Fitting an antibody to a bacteriocin immunity protein

How can an antibody hold a surface where acidic side chains, which are costly to strip of water, lie among aromatic and aliphatic ones? This site on a bacteriocin immunity protein poses that problem. Every structure and binding outcome here is computed, not measured.

Target: MVVQLSNTELKQIFNNLIAGELSREDADRWAYKMMQAFDNDSLEFIPSSDESKLWEGVQYLFGIDTMEEPGEYIHTIEEIEEEFNRKWNS

Starting antibody Fv: VH: QVQLQESGAELMKPGASVKLSCKTSGYVPPSVSIEWLKQRPGHGLEWVGEILLYRGKAKYNEKFKGRATFTADTSSNMAYMQLSSLTTEDSAIYYCARSGYPPIFGFRYWGQGTSVTVSS VL: DIVMTQSPSSLSVSAGEKVTLSCKSSQSAFYEKYDINLLAWYQQKPGQAPKLLIYGASTRKSGVPDRFTGSGSGTDFTLTISSVQAEDLAVYYCQNTLILPLTFGAGTKLELK

Computed backbone of the complex, before any changes:
Amino acid sequence: MVVQLSNTELKQIFNNLIAGELSREDADRWAYKMMQAFDNDSLEFIPSSDESKLWEGVQYLFGIDTMEEPGEYIHTIEEIEEEFNRKWNS
Amino acid sequence: QVQLQESGAELMKPGASVKLSCKTSGYVPPSVSIEWLKQRPGHGLEWVGEILLYRGKAKYNEKFKGRATFTADTSSNMAYMQLSSLTTEDSAIYYCARSGYPPIFGFRYWGQGTSVTVSS
Amino acid sequence: DIVMTQSPSSLSVSAGEKVTLSCKSSQSAFYEKYDINLLAWYQQKPGQAPKLLIYGASTRKSGVPDRFTGSGSGTDFTLTISSVQAEDLAVYYCQNTLILPLTFGAGTKLELK
């Protein structure tokens, strides 16, 4: 089954994560699925010219639920939002 | 594409310290780990430890704790391993590799290796 | 530490033959968060760094030929090469990616007759 990834979908994941409507754990799981689809030759980037940008977004979100200490994520929401605005919110 | 470039070969004397470097190119997300591996001739691969590049948090194989020190400079995408109190047992090829954190997807990208030779 | 035991230590085969390499983990590699076994396979050719072939016990990294198949669960894993090519001559390592330290097996050397 082909999985499609577009700028719209990536932005939606980030917006939901930043708004607290999607947990970091769920964002990580989404990224995990994208990486598996890529390795199975079943991931399609829309448009294909955005592959590098979209793939970097997936890589950013993989492991976004990493904790430095128990209960302490290594990424603040402010850091996530800043990186999103810098690289993917355009 | 992601590439890792390691520092050049080192010829060392017993008791000295060596500092190896690993530069990762391309996009570096905050959750990236740099893994350090040791491979002696005729031996397999031994995990020395890892550093979470964004935060500089390091974890070590107990075998190397106290002698290995990992550091990072995120502004230049550099990771470093310092190994102290060298013996001839430390003669090996040392690899850096890049993984996600956690390393669910294995060590996807590897440097070319740095040869360290310790002899009197 | 998790001990990764690979067998055989070396294997000599003819081109086109099917080979099966074994890796046994002293503890389960099962990771509940993703419902997968955190076991990786690497190929290392002489003078080169290892290359990742398989992660999650059975998922091929992009670009790895279909002849490489990872399987197994829990503590028992295999790497199967369905039709060995000359370029497959290498040492193959399995690795625990679940519990620190991230230990490797001793390797299986694959040679062509």

Numbering is sequential along each chain. Antibody residues are marked heavy-chain or light-chain, and all others belong to the target. Each trial mutates the best design so far, the template, and is compared with it.

Does heavy-chain G100D make a weaker binder? No, predicted binding is about equivalent. Aspartate in CDR-H3 rests against F62, which glycine only grazed, but heavy-chain R55 loses its salt bridge to E79. The effects may cancel, and the template stays.

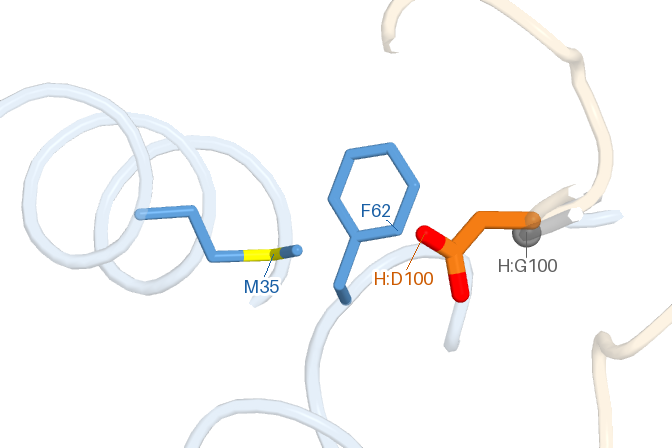
Heavy-chain G100D, with the old side chain gray, the new one orange, and target M35 and F62 blue. The close-ups each come from a single predicted structure, whose polar contacts are dashed; the text counts only contacts that most of the models share.

What is the verdict on heavy-chain V28I/G100Y? Favourable: predicted binding goes up, and both mutations enter the template. The tyrosine lies against M35, Q59 and F62 and hydrogen-bonds to Q59. Heavy-chain position 28 makes no lasting contact before or after, so the ring is the likelier cause, though it is not tested alone.

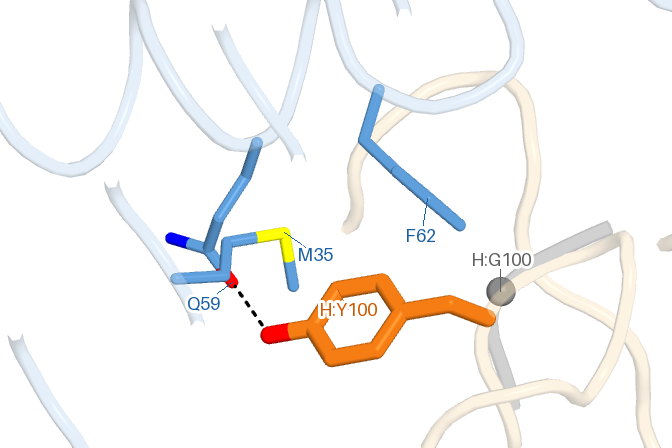
Heavy-chain G100Y with target M35, Q59 and F62.

Does light-chain I36P gain or lose affinity? Neither: computed affinity is about unchanged, and the template stays. Proline gives up most of isoleucine's packing against Y32, suggesting that this CDR-L1 contact contributes little.

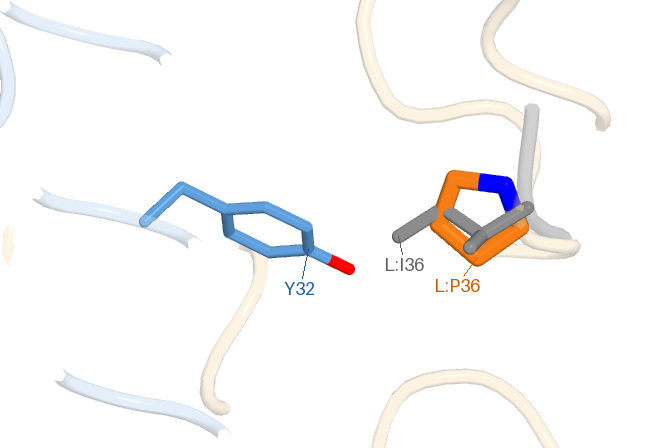
Light-chain I36P with target Y32.

Does heavy-chain Y101W with light-chain S62R weaken or strengthen the grip? The modelled grip is essentially the same, and neither is kept. Tryptophan trades packing on T66 for a backbone hydrogen bond, while arginine adds a salt bridge to D41. Such bridges often barely repay the cost of displacing water.

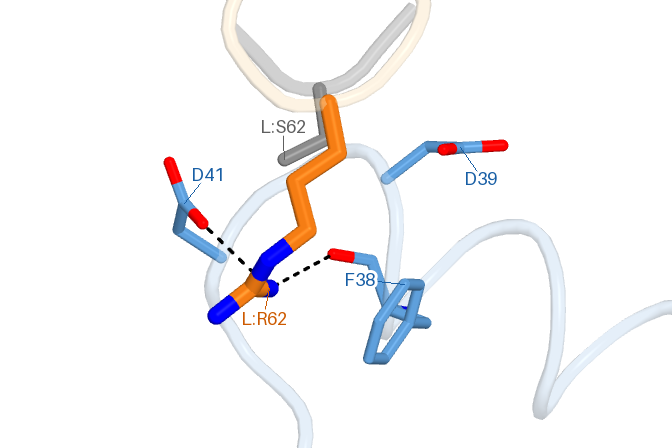
Light-chain S62R with target F38, D39 and D41.

Is the binder weaker with heavy-chain Y27E and light-chain K61A? Yes, it is predicted to be far weaker. The CDR-H1 tyrosine lay against E56 and Q59; glutamate puts a negative charge beside E56, which a new salt bridge to K87 apparently cannot offset. Alanine's loss of a glancing contact with D39 may also count.

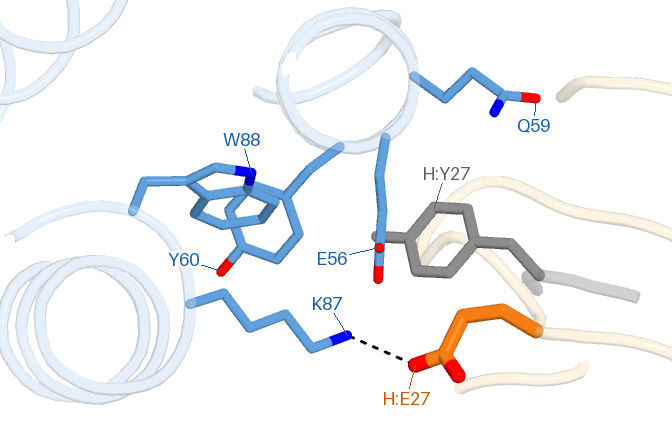
Heavy-chain Y27E with target E56, Q59 and K87.

How should heavy-chain F105L be judged? Favourably: computed binding rises, and this becomes the template. Leucine in CDR-H3 touches Y32, M35 and F62, just as phenylalanine did. The unchanged partners do not explain the gain, though a smaller, flexible side chain may fit them more comfortably.

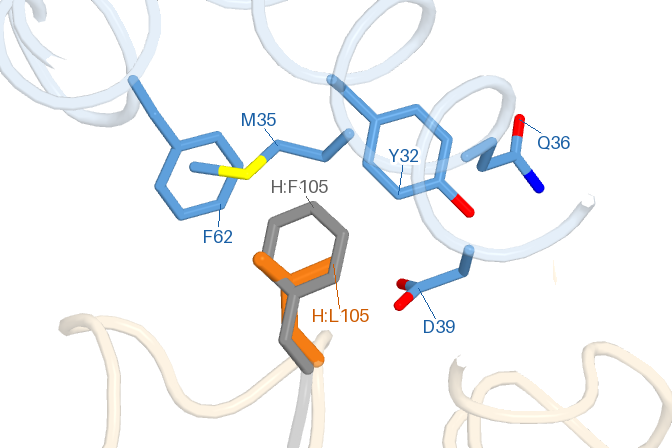
Heavy-chain F105L with target Y32, M35 and F62.

Is affinity gained or lost with heavy-chain S31Y/R55S and light-chain Y34N? Predicted affinity is lost. The new tyrosine packs broadly, reaching I64, I74 and H75. However, serine gives up arginine's salt bridge to E68 and hold on I74, and asparagine loses a hydrogen bond to D28 and most packing against R29 and Y32. These losses plausibly dominate.

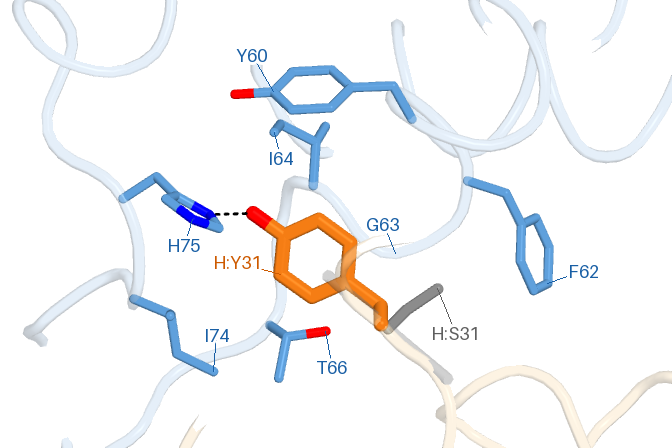
Heavy-chain S31Y with target G63, I64, T66, I74 and H75.

Does heavy-chain Y27F/P29I/Y54I loosen or tighten the grip? It greatly loosens the modelled grip. Phenylalanine adds contact with W88 and the first isoleucine with Y60, while heavy-chain position 54 remains without a steady partner. Yet heavy-chain P30 leaves Y60, and heavy-chain S31 loses its hydrogen bond to the F62 backbone. Removing a rigid proline may unsettle CDR-H1.

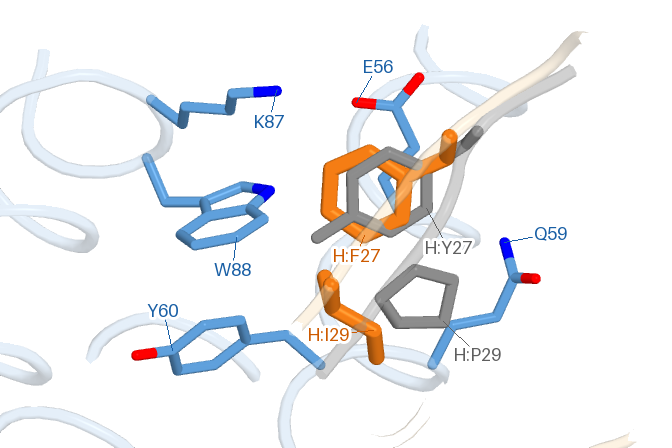
Heavy-chain Y27F/P29I with target E56, Q59, Y60 and W88.

Would light-chain Y55N give a weaker binder? Yes, predicted binding is weaker. This framework tyrosine both leans on D39 and hydrogen-bonds to it. Asparagine is polar too, but it makes no steady contact, probably because it is too short.

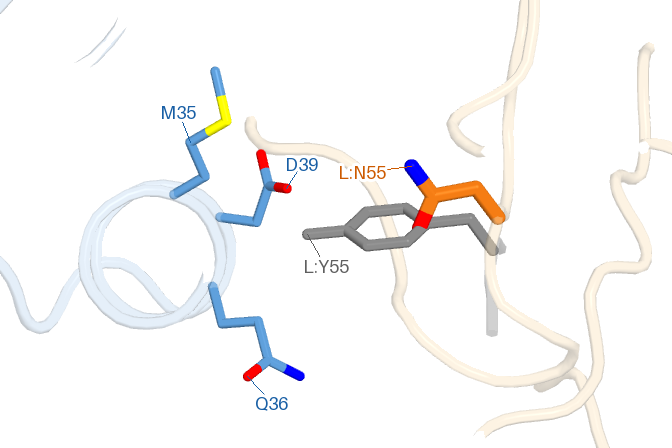
Light-chain Y55N with target M35, Q36 and D39.

What verdict does heavy-chain Y27P/Y54H/Y100H receive? Unfavourable: computed binding falls steeply. Proline loses nearly all of tyrosine's contact with E56 and Q59. Heavy-chain H100 keeps the Q59 hydrogen bond but no longer packs against M35, and heavy-chain H54 finds no steady partner. Reduced packing at two places is a likely cause.

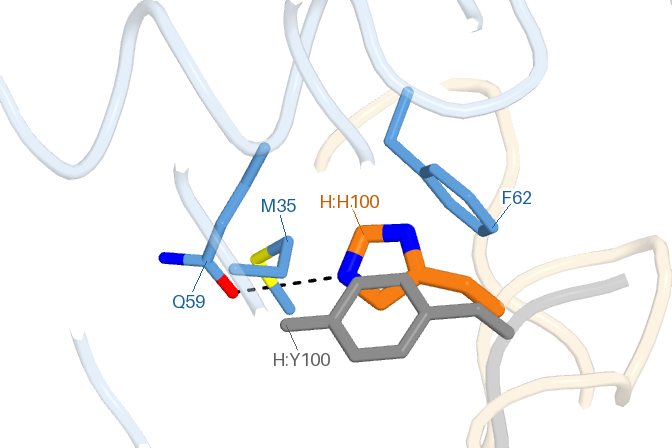
Heavy-chain Y100H with target M35, Q59 and F62.

Does heavy-chain P102F with light-chain R60H/K61D gain or lose affinity? It loses much of its predicted affinity. Phenylalanine only brushes T66, and histidine only brushes D39. Aspartate brings a negative charge close to D39, and light-chain S62 loses its backbone hydrogen bond there, pointing to repulsion. Heavy-chain Y100 also loses its bond to Q59.

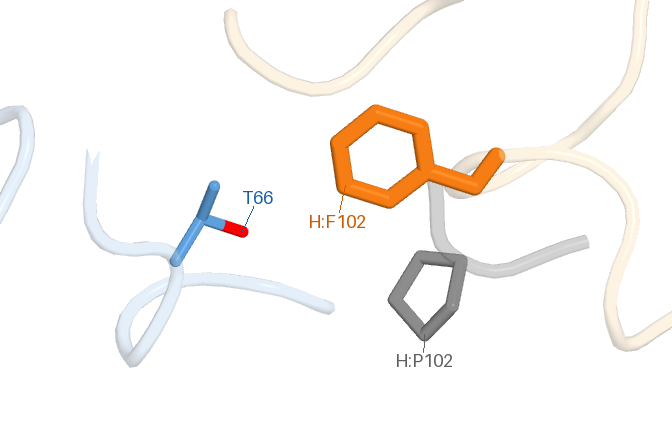
Heavy-chain P102F with target T66.

Does heavy-chain S31T weaken or strengthen the hold? Neither: the modelled hold is essentially unchanged, and serine stays. A hydrogen bond to the F62 backbone gives way to packing against G63, apparently an even trade.

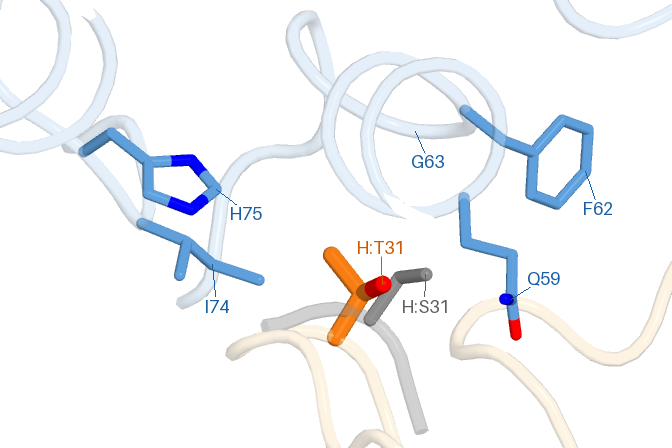
Heavy-chain S31T with target F62 and G63.

Does light-chain K33Y/Y34Q/Y55W make the binder weaker? Yes, far weaker in the prediction. The old residues supplied a salt bridge to D65, hydrogen bonds to D28 and D39, and packing against R29 and Y32. The variant cannot be placed reliably on the target, so its new contacts are unknown.

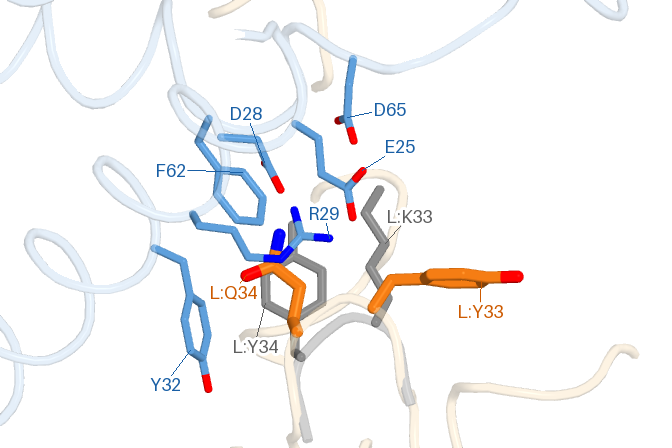
Light-chain K33Y/Y34Q, laid onto the template's pose, with target D28, R29, Y32 and D65.

How does heavy-chain Y27F/L105Y rate for binding? Unfavourably: predicted binding drops sharply. Both positions keep their partners, and phenylalanine adds Y60 and W88, so the contacts explain little. One mutation removes a hydroxyl near polar E56 and Q59, the other adds one near nonpolar M35 and F62, and either could be costly.

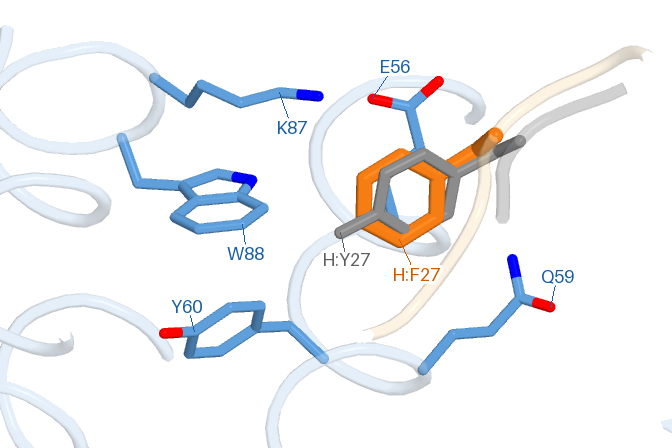
Heavy-chain Y27F with target E56, Q59, Y60 and W88.

Does affinity rise or fall with heavy-chain P29A/L105W and light-chain Y34A? Computed affinity falls. The heavy-chain alanine still touches Q59, but the light-chain alanine gives up D28 and Y32. Tryptophan keeps leucine's partners, yet its bulk may be why heavy-chain Y100 parts from M35.

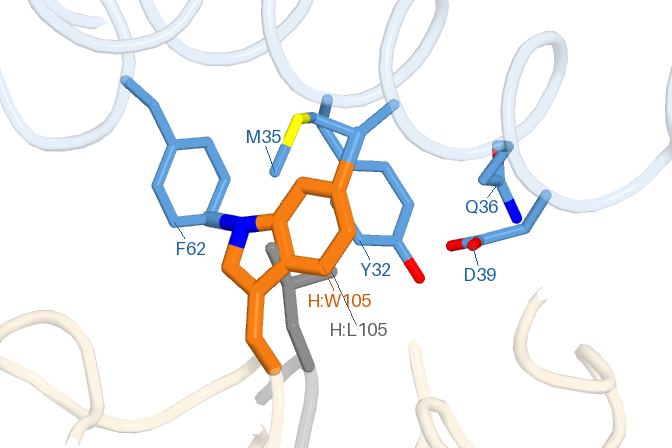
Heavy-chain L105W with target Y32, M35 and F62.

Does heavy-chain S31T with light-chain A29L/K61F weaken or strengthen the grip? It strengthens the modelled grip, and all three enter the template. Phenylalanine in CDR-L2 settles against D39, which lysine scarcely reached; threonine again meets G63, and leucine has no steady target contact. Since the threonine was neutral alone, the gain probably involves one or both light-chain mutations.

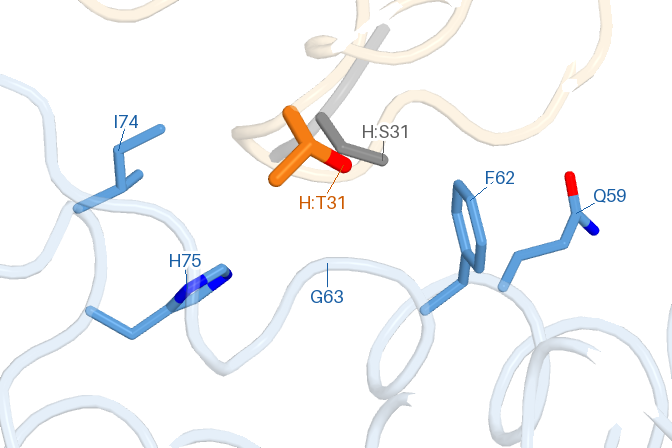
Heavy-chain S31T with target F62, G63 and H75.

Is binding weaker with heavy-chain Y100F/R108K and light-chain Y34H? Yes, it is predicted to be weaker. Lysine preserves the salt bridge to D39, but phenylalanine lacks the hydroxyl that bonded to Q59. Histidine keeps the D28 hydrogen bond while losing Y32 and F62. Either loss could account for the decline.

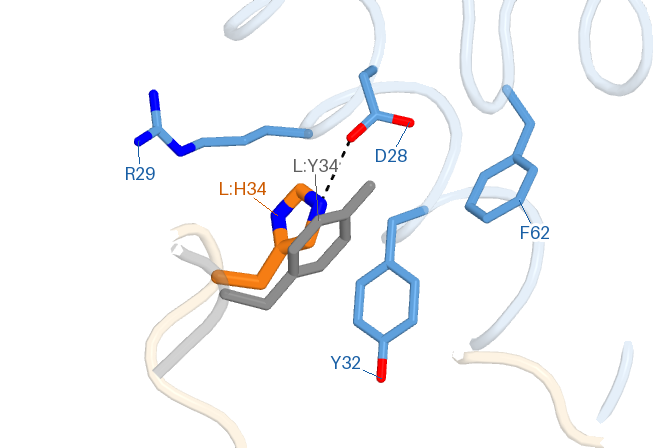
Light-chain Y34H with target D28, R29, Y32 and F62.

The best design overall carries heavy-chain V28I/S31T/G100Y/F105L and light-chain A29L/K61F. It is predicted to bind far better than the start, with a confidently modelled interface.

Final sequence: VH: QVQLQESGAELMKPGASVKLSCKTSGYIPPTVSIEWLKQRPGHGLEWVGEILLYRGKAKYNEKFKGRATFTADTSSNMAYMQLSSLTTEDSAIYYCARSYYPPILGFRYWGQGTSVTVSS VL: DIVMTQSPSSLSVSAGEKVTLSCKSSQSLFYEKYDINLLAWYQQKPGQAPKLLIYGASTRFSGVPDRFTGSGSGTDFTLTISSVQAEDLAVYYCQNTLILPLTFGAGTKLELK

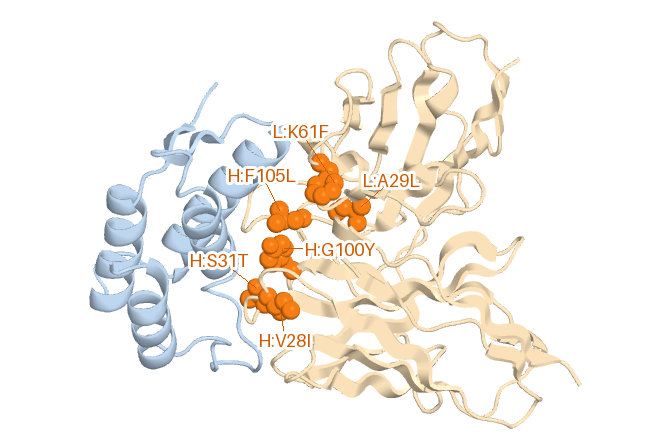
The final complex, with the target pale blue, the binder pale orange, and side chains that differ from the start as orange spheres.

The predictions favour covering the target's Y32, M35 and F62 patch from CDR-H3, with leucine at heavy-chain 105 and a tyrosine at heavy-chain 100 that also bonds to Q59. They favour tyrosines against the acidic residues too: light-chain Y55 at D39 and, judging only from combined mutations, light-chain Y34 at D28 and heavy-chain Y27 at E56. The best model also places light-chain F61 against D39 and retains salt bridges from heavy-chain R55, K57 and R108 and light-chain K33.

The predictions argue against shortening light-chain Y55 and, less certainly, against carboxylates beside E56 or D39, large rings at heavy-chain 105, and replacing heavy-chain P29. Extra contacts alone do not ensure better predicted binding; each side chain's size and polarity need to suit its neighbours.